Side-chain substitutions in a nanobody directed at a mycobacterial haemophore

A protein surface that mixes acidic and hydrophobic side chains poses a double problem: a binder has to cover the nonpolar groups while giving the carboxylates partners to replace the water they lose. The site examined here was such a surface, a largely helical patch on a haemophore haem-binding domain-containing protein from Mycobacteriaceae. All structures and binding effects came from structure prediction, so they are plausible estimates rather than measurements.

Target sequence: MRRGMFGVPLLATTVLMSLINAPMAAAGDNDCALLLPAADQLEAVFNEIAPRGTPPWVAAQVRAPLSPLHNLSSPPGIDLRIRSNMVASQIDNGDPYRPATPERLASDLAKARDLLVAVREWCAP

Starting nanobody sequence: QLQLVESGGGLVQAGGSMRLSCAASRNVDIPVMGWHRQAPGKQRELVAKIVNRYPSYADSVKGRFTISRDNTKNTVYLQMNSLKVEDTAVYYCAARIRGESETYWGQGTQVTVSS

Modelled complex:
């Protein structure tokens, strides 16, 4: 008789996920607990970027998910942080050595999206 | 739907070298390729994987094994140097196609390291 499962308060909670989804850093690298939430936030912001018409304040929305990403040791995580900063600078023209153009923004954005995939695969169980 | 064909493998003396190859049957985007191994009576374990251009290795093979890929041929390689008897196993190629959660497996190739 399966008593524990019926008497368990899990019925009230959608989410096994409240504990299981505490992304237990089990996904293959120390950095993944920081990287996976940042990747989700970055993907959402990247979906709002139009290379020929993104307002400059979107650059701050790209940079915000990067603030916890310091002292990373995972190579794709480091590259994601760097490339995402380059995307932000192409939006607000914040790098005088790389003037913002729609072509550079499109190229940097494509590379950043590939790095999101790489980070997720790197961190996959 | 994706077929992985391994080659290489066989018998080698301890301290020797061997190179495994694995070719994918279709020209599709495969961000993850890698190698697992299974010794008799043991569970299959990850040996090395390469995510786009980022390799990673199990601790037991770091410094001895090198994974690489040729994207123009959808082929992954495992260069195995300084082989030990403990490396004896069936080696399986693995791949994941972009956007899919499923892992595709090769048929396996035997590597036997004799002392």

Residues were numbered sequentially along each chain, not by an antibody scheme. In the starting model, the nanobody's CDR2 made most of the contacts. Its Tyr54 lay against target Pro75, Pro76, Asp79, Leu115, Ala118 and Trp122 and hydrogen-bonded to Asp79, which also formed a salt bridge with binder Arg53. Binder Val32, Lys49, Val51 and Arg96 gathered around target Glu121, and binder Ser56 rested on target Trp122. Each mutant was compared with its parent, the best design up to that point.

The V51H substitution in CDR2 was predicted to diminish binding greatly. Val51 had sat against target Ala118 and Glu121, whereas the mutant could not be placed reliably on the target. A larger, more polar imidazole may have been a poor fit so close to the helix, and valine was kept.

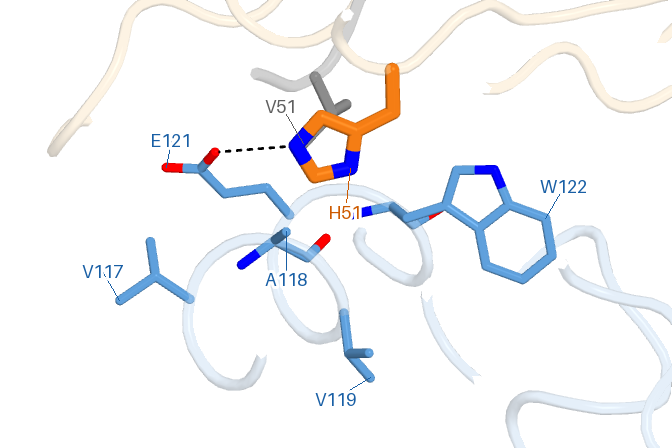
V51H near target Ala118, Glu121 and Trp122, with the old side chain in gray, the new one in orange and target residues in blue. Here and below, any dashes link polar atoms that lie close in one sampled model; only those that persist from model to model count as bonds in the text.

At the same position, V51N was predicted to diminish binding sharply. No dependable binding geometry emerged, and the parent was retained. Because asparagine is close to valine in size, bulk alone was unlikely to explain both results. The common factor appeared to be a polar group replacing the hydrocarbon that faced target Ala118.

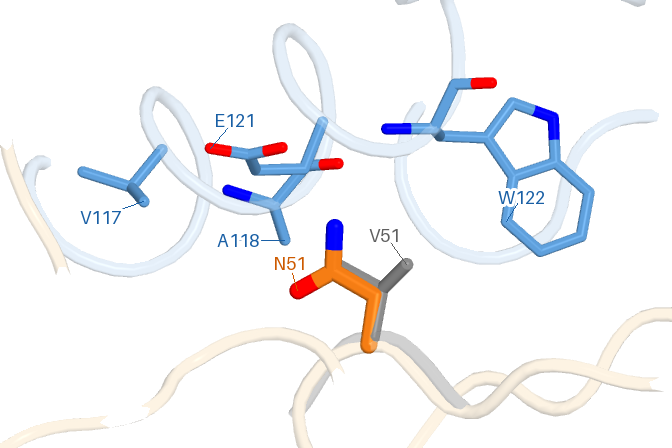
V51N laid onto the parent's pose, with target Val117, Ala118, Glu121 and Trp122.

In CDR3, R96K was predicted to boost binding greatly, and this mutant became the parent. Both arginine and lysine formed a salt bridge with target Glu121, so the contacts did not explain the size of the gain. Lysine's compact ammonium group may have fitted beside the carboxylate more easily than the broad guanidinium did.

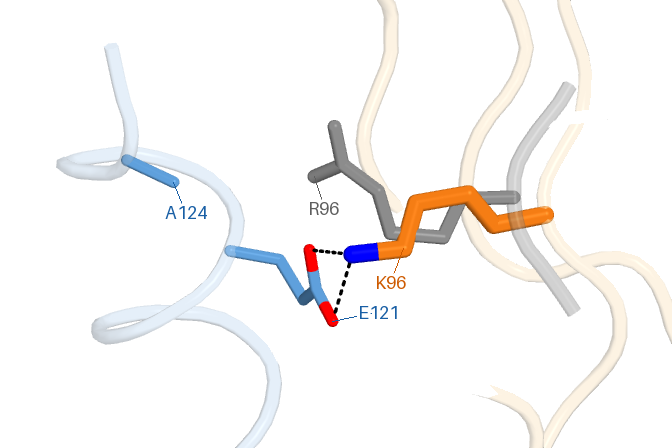
R96K with target Glu121 and Ala124.

A boost in binding was predicted for S56K in CDR2, which was carried forward. Serine had only rested against target Trp122, while lysine kept that contact and added a hydrogen bond to the Trp122 backbone. Trp122 lies near the C-terminal end of a helix, where exposed carbonyl oxygens could plausibly favor a long, positively charged donor.

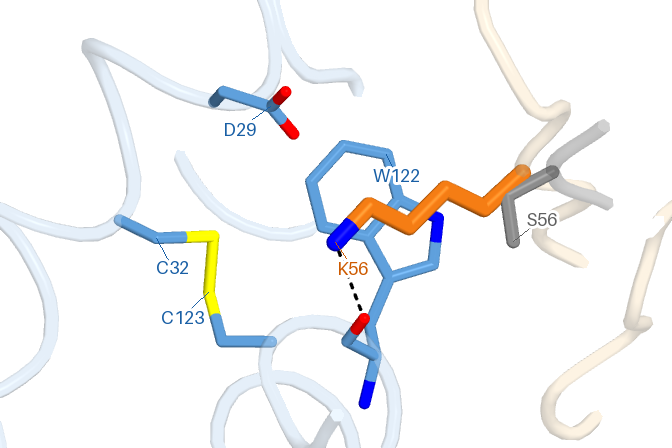
S56K with target Asp29, Cys32, Trp122 and Cys123.

The CDR2 mutant K49V + P55W + K56M was predicted to diminish binding severely and was discarded. In the parent, Lys49 hydrogen-bonded to the target backbone at Glu121, Trp122 and Ala124, while Lys56 and the backbone of Pro55 each bonded to Trp122. All of these bonds disappeared, and the nanobody adopted a different pose. Val49 had no consistent partner, Trp55 only grazed Trp122, and Met56 lay against target Ala26 and Trp122. Loss of the polar network at the helix end was a likely cause, although no single substitution could be blamed.

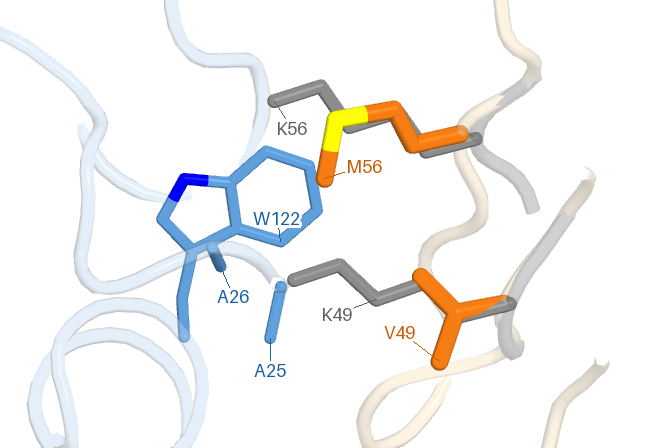
K49V and K56M with target Ala25, Ala26 and Trp122, the parent laid onto the new pose.

N52D, in CDR2, left predicted binding essentially unchanged and was not adopted. Asparagine and aspartate both merely brushed target Ala118, which suggested that the position was peripheral enough to tolerate a negative charge.

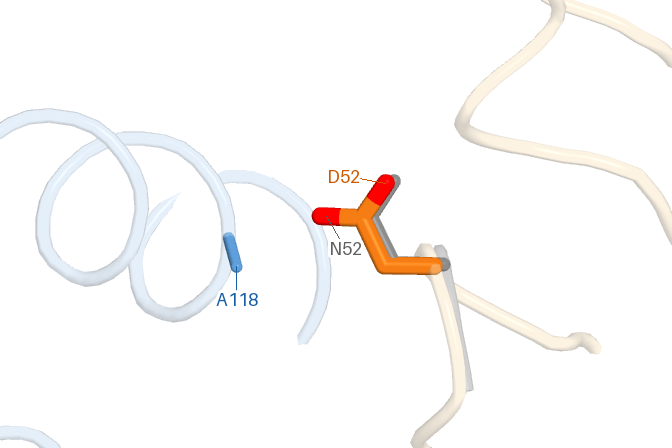
N52D beside target Ala118.

Spanning CDR1 and CDR2, P31L + N52D + R53I was predicted to boost binding and became the parent. Pro31 had made no lasting contact, but Leu31 reached target Glu121. Asp52 had no steady partner, and Ile53 gave up the arginine's salt bridge to target Asp79 without replacing it. That bridge was therefore dispensable in this combination. The new leucine contact was a possible source of the gain, but this mutant alone could not separate the three effects.

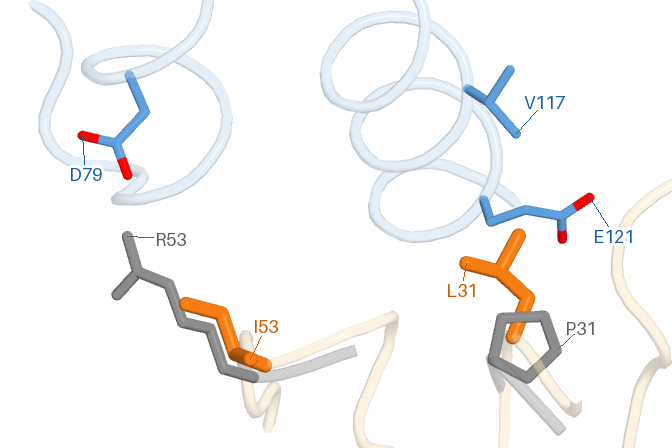
P31L and R53I with target Asp79, Val117 and Glu121.

Predicted binding was about the same with P55A in CDR2, so proline stayed. The backbone hydrogen bond from position 55 to target Trp122 gave way to a marginal contact, and Trp122 gained packing from binder Tyr54 while losing it from Val51. These small rearrangements may have offset one another.

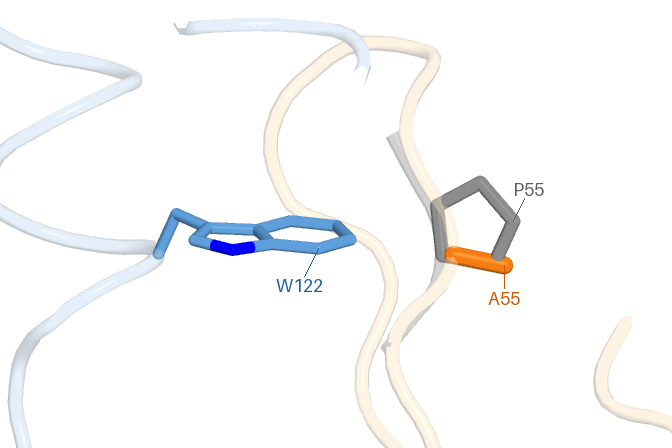
P55A beside target Trp122.

The CDR1 reversion L31P was predicted to diminish binding, and leucine was retained. Restoring proline removed the contact with target Glu121. Since Asp52 and Ile53 remained in place, this mutant isolated a contribution from Leu31, probably through packing against the nonpolar part of the glutamate, although proline's constraint on the loop could also have mattered.

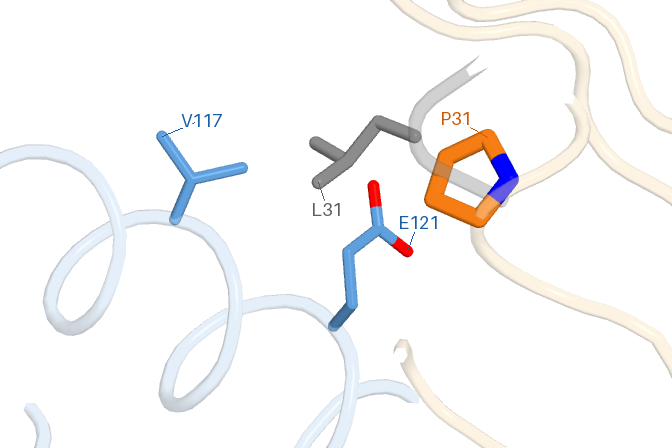
L31P with target Val117 and Glu121.

Y54W, in CDR2, was predicted to diminish binding and was set aside. In the parent, Tyr54 lay against target Pro75, Pro76, Asp79 and Leu115 and hydrogen-bonded to Asp79. Tryptophan preserved all of this and also reached target Ala118, Val119 and Trp122, so no lost contact accounted for the decline. The larger indole may have crowded the space between the helices or made its hydrogen bond at a poorer angle. Touching more of the target did not guarantee a better fit.

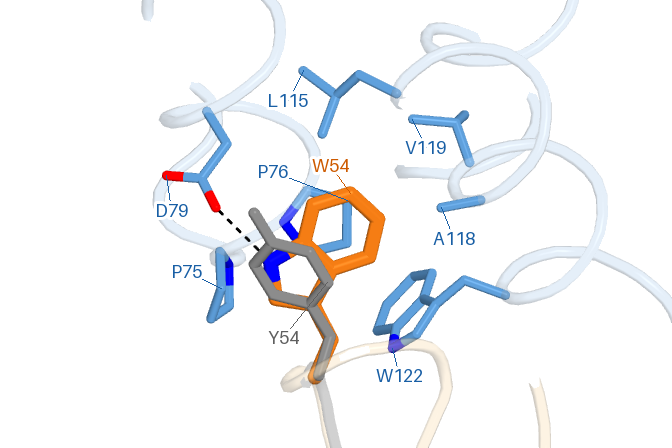
Y54W among target Pro75, Pro76, Asp79, Leu115, Ala118, Val119 and Trp122.

The CDR3 substitution E100Q had no appreciable effect on predicted binding, and the parent stood. Neither glutamate nor glutamine engaged the target consistently. Removing a negative charge can help against an acidic site, but this one was presumably too distant to matter.

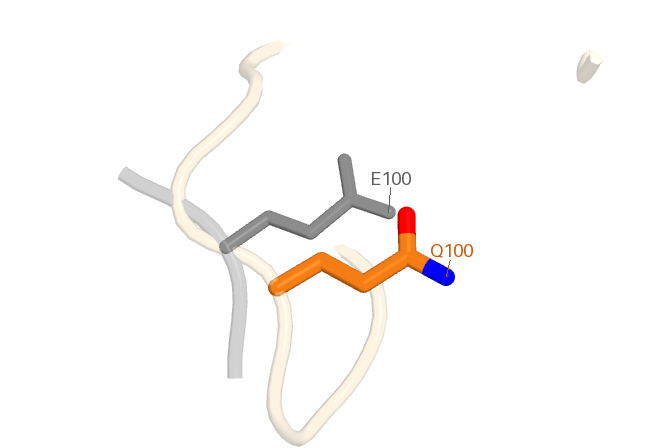
E100Q, with no target residue close enough to be drawn.

With K96W in CDR3, binding was predicted to diminish, and lysine was kept. Lys96 had both leaned on target Glu121 and paired with its charge. Tryptophan instead touched target Met1, and the pose shifted. Taken with R96K, this suggested that the position favored a positive charge on a slender side chain.

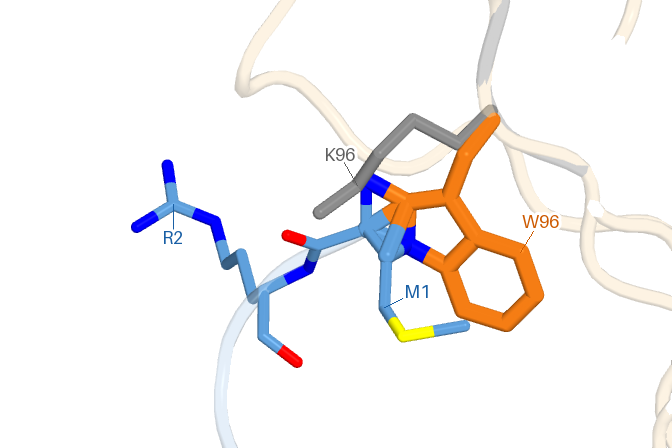
K96W with target Met1 and Arg2, the parent laid onto the new pose.

Combining V32K + V51Y + Y54T across CDR1 and CDR2 was predicted to diminish binding greatly, and none of the three was carried forward. In the parent, Val32 touched target Glu121, Val51 covered Ala118, Glu121 and Trp122, and Tyr54 bonded to Asp79. The mutant gave no trustworthy pose from which to read new contacts. The outcome was consistent with the earlier sensitivity of positions 51 and 54, but could not be assigned to any one substitution.

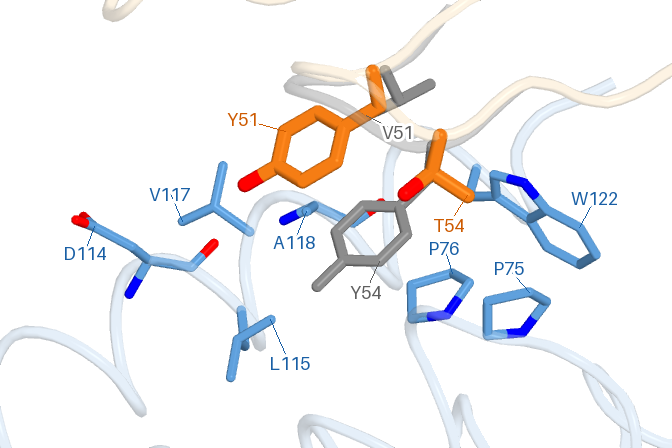
V51Y and Y54T laid onto the parent's pose, near target Pro75, Pro76, Leu115, Ala118 and Trp122.

V32A, in CDR1, made little difference to predicted binding and was not taken up. Alanine still touched target Glu121, and neighboring binder Leu31 gained a contact with target Val117. Valine's extra bulk thus seemed unnecessary, or its loss was made up by the leucine.

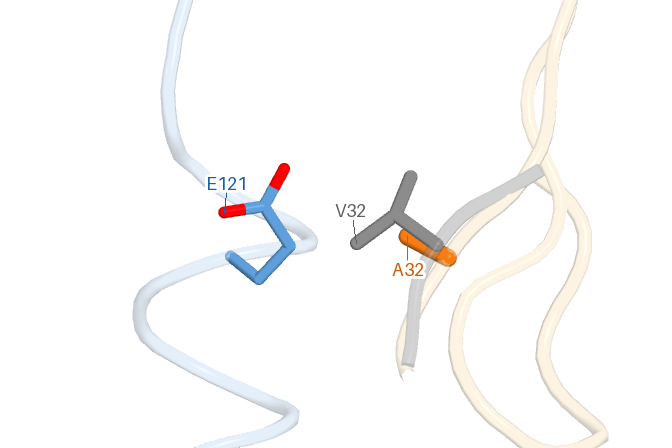
V32A beside target Glu121.

For Y54R in CDR2, the prediction was greatly diminished binding, so tyrosine remained. Arginine formed a salt bridge with target Asp79 and lay against Pro75, Pro76 and Trp122, but the contact with Leu115 was lost, as was the backbone hydrogen bond from binder Pro55 to Trp122. Charge pairing apparently could not replace an aromatic ring in these mostly nonpolar surroundings. Together with Y54W, the result pointed to a preference for tyrosine's particular size and shape.

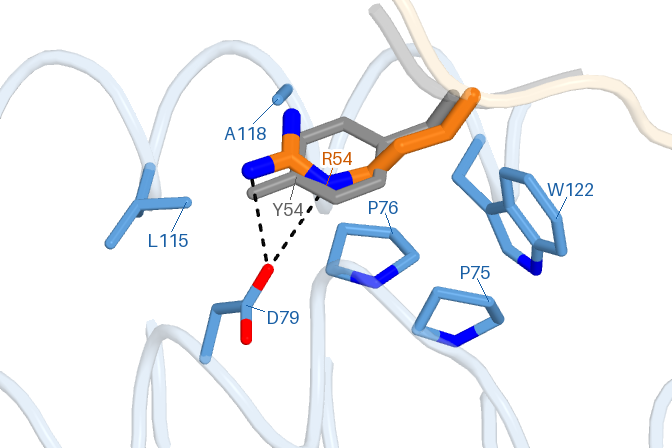
Y54R among target Pro75, Pro76, Asp79, Leu115, Ala118 and Trp122.

P55F, in CDR2, was predicted to leave binding much as it was and did not replace the parent. Phenylalanine only skimmed target Trp122 and lacked the backbone hydrogen bond, while binder Tyr54 picked up a contact with target Ala118. Similar outcomes with proline, alanine and phenylalanine implied that this side chain contributed little.

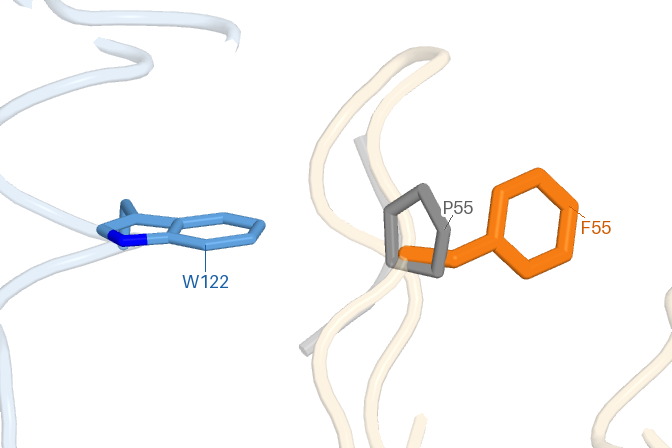
P55F beside target Trp122.

The best design overall carried P31L + N52D + R53I + S56K + R96K. Its interface was modelled with confidence, and together these substitutions were predicted to boost binding greatly over the starting nanobody.

Final nanobody sequence: QLQLVESGGGLVQAGGSMRLSCAASRNVDILVMGWHRQAPGKQRELVAKIVDIYPKYADSVKGRFTISRDNTKNTVYLQMNSLKVEDTAVYYCAAKIRGESETYWGQGTQVTVSS

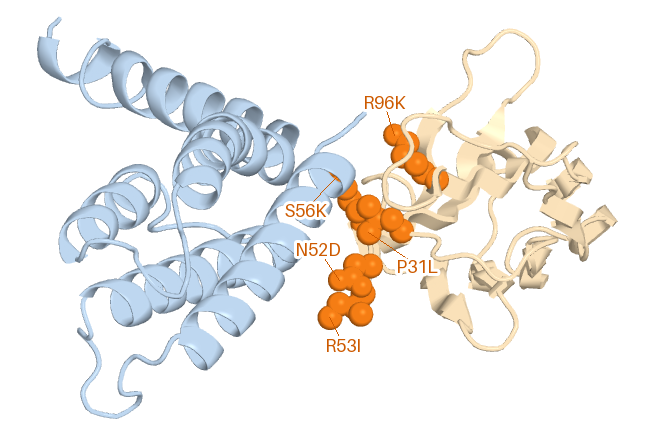
The whole final complex, with the target in pale blue, the binder in pale orange and the side chains that differ from the start as orange spheres.

Overall, the predictions favored a binder that met the helix end around target Glu121 and Trp122 with lysines and aliphatic packing. Lys96 paired with the Glu121 carboxylate and was preferred to arginine or tryptophan, while Lys49 and Lys56 donated hydrogen bonds to the target backbone, although Lys49 was never varied alone. Beside them, the favored residues were a small nonpolar valine at 51, leucine at 31, and valine or alanine at 32. At 54, tyrosine best combined packing on target Pro75, Pro76 and Leu115 with a hydrogen bond to Asp79. Binder positions 52, 55 and 100 tolerated the substitutions tried, and the salt bridge from 53 was not essential. The predictions argued against polar or bulky residues at 51, tryptophan or arginine at 54, an aromatic ring in place of the charge at 96, and replacing the hydrogen-bonding residues around target Trp122 together with hydrophobic ones.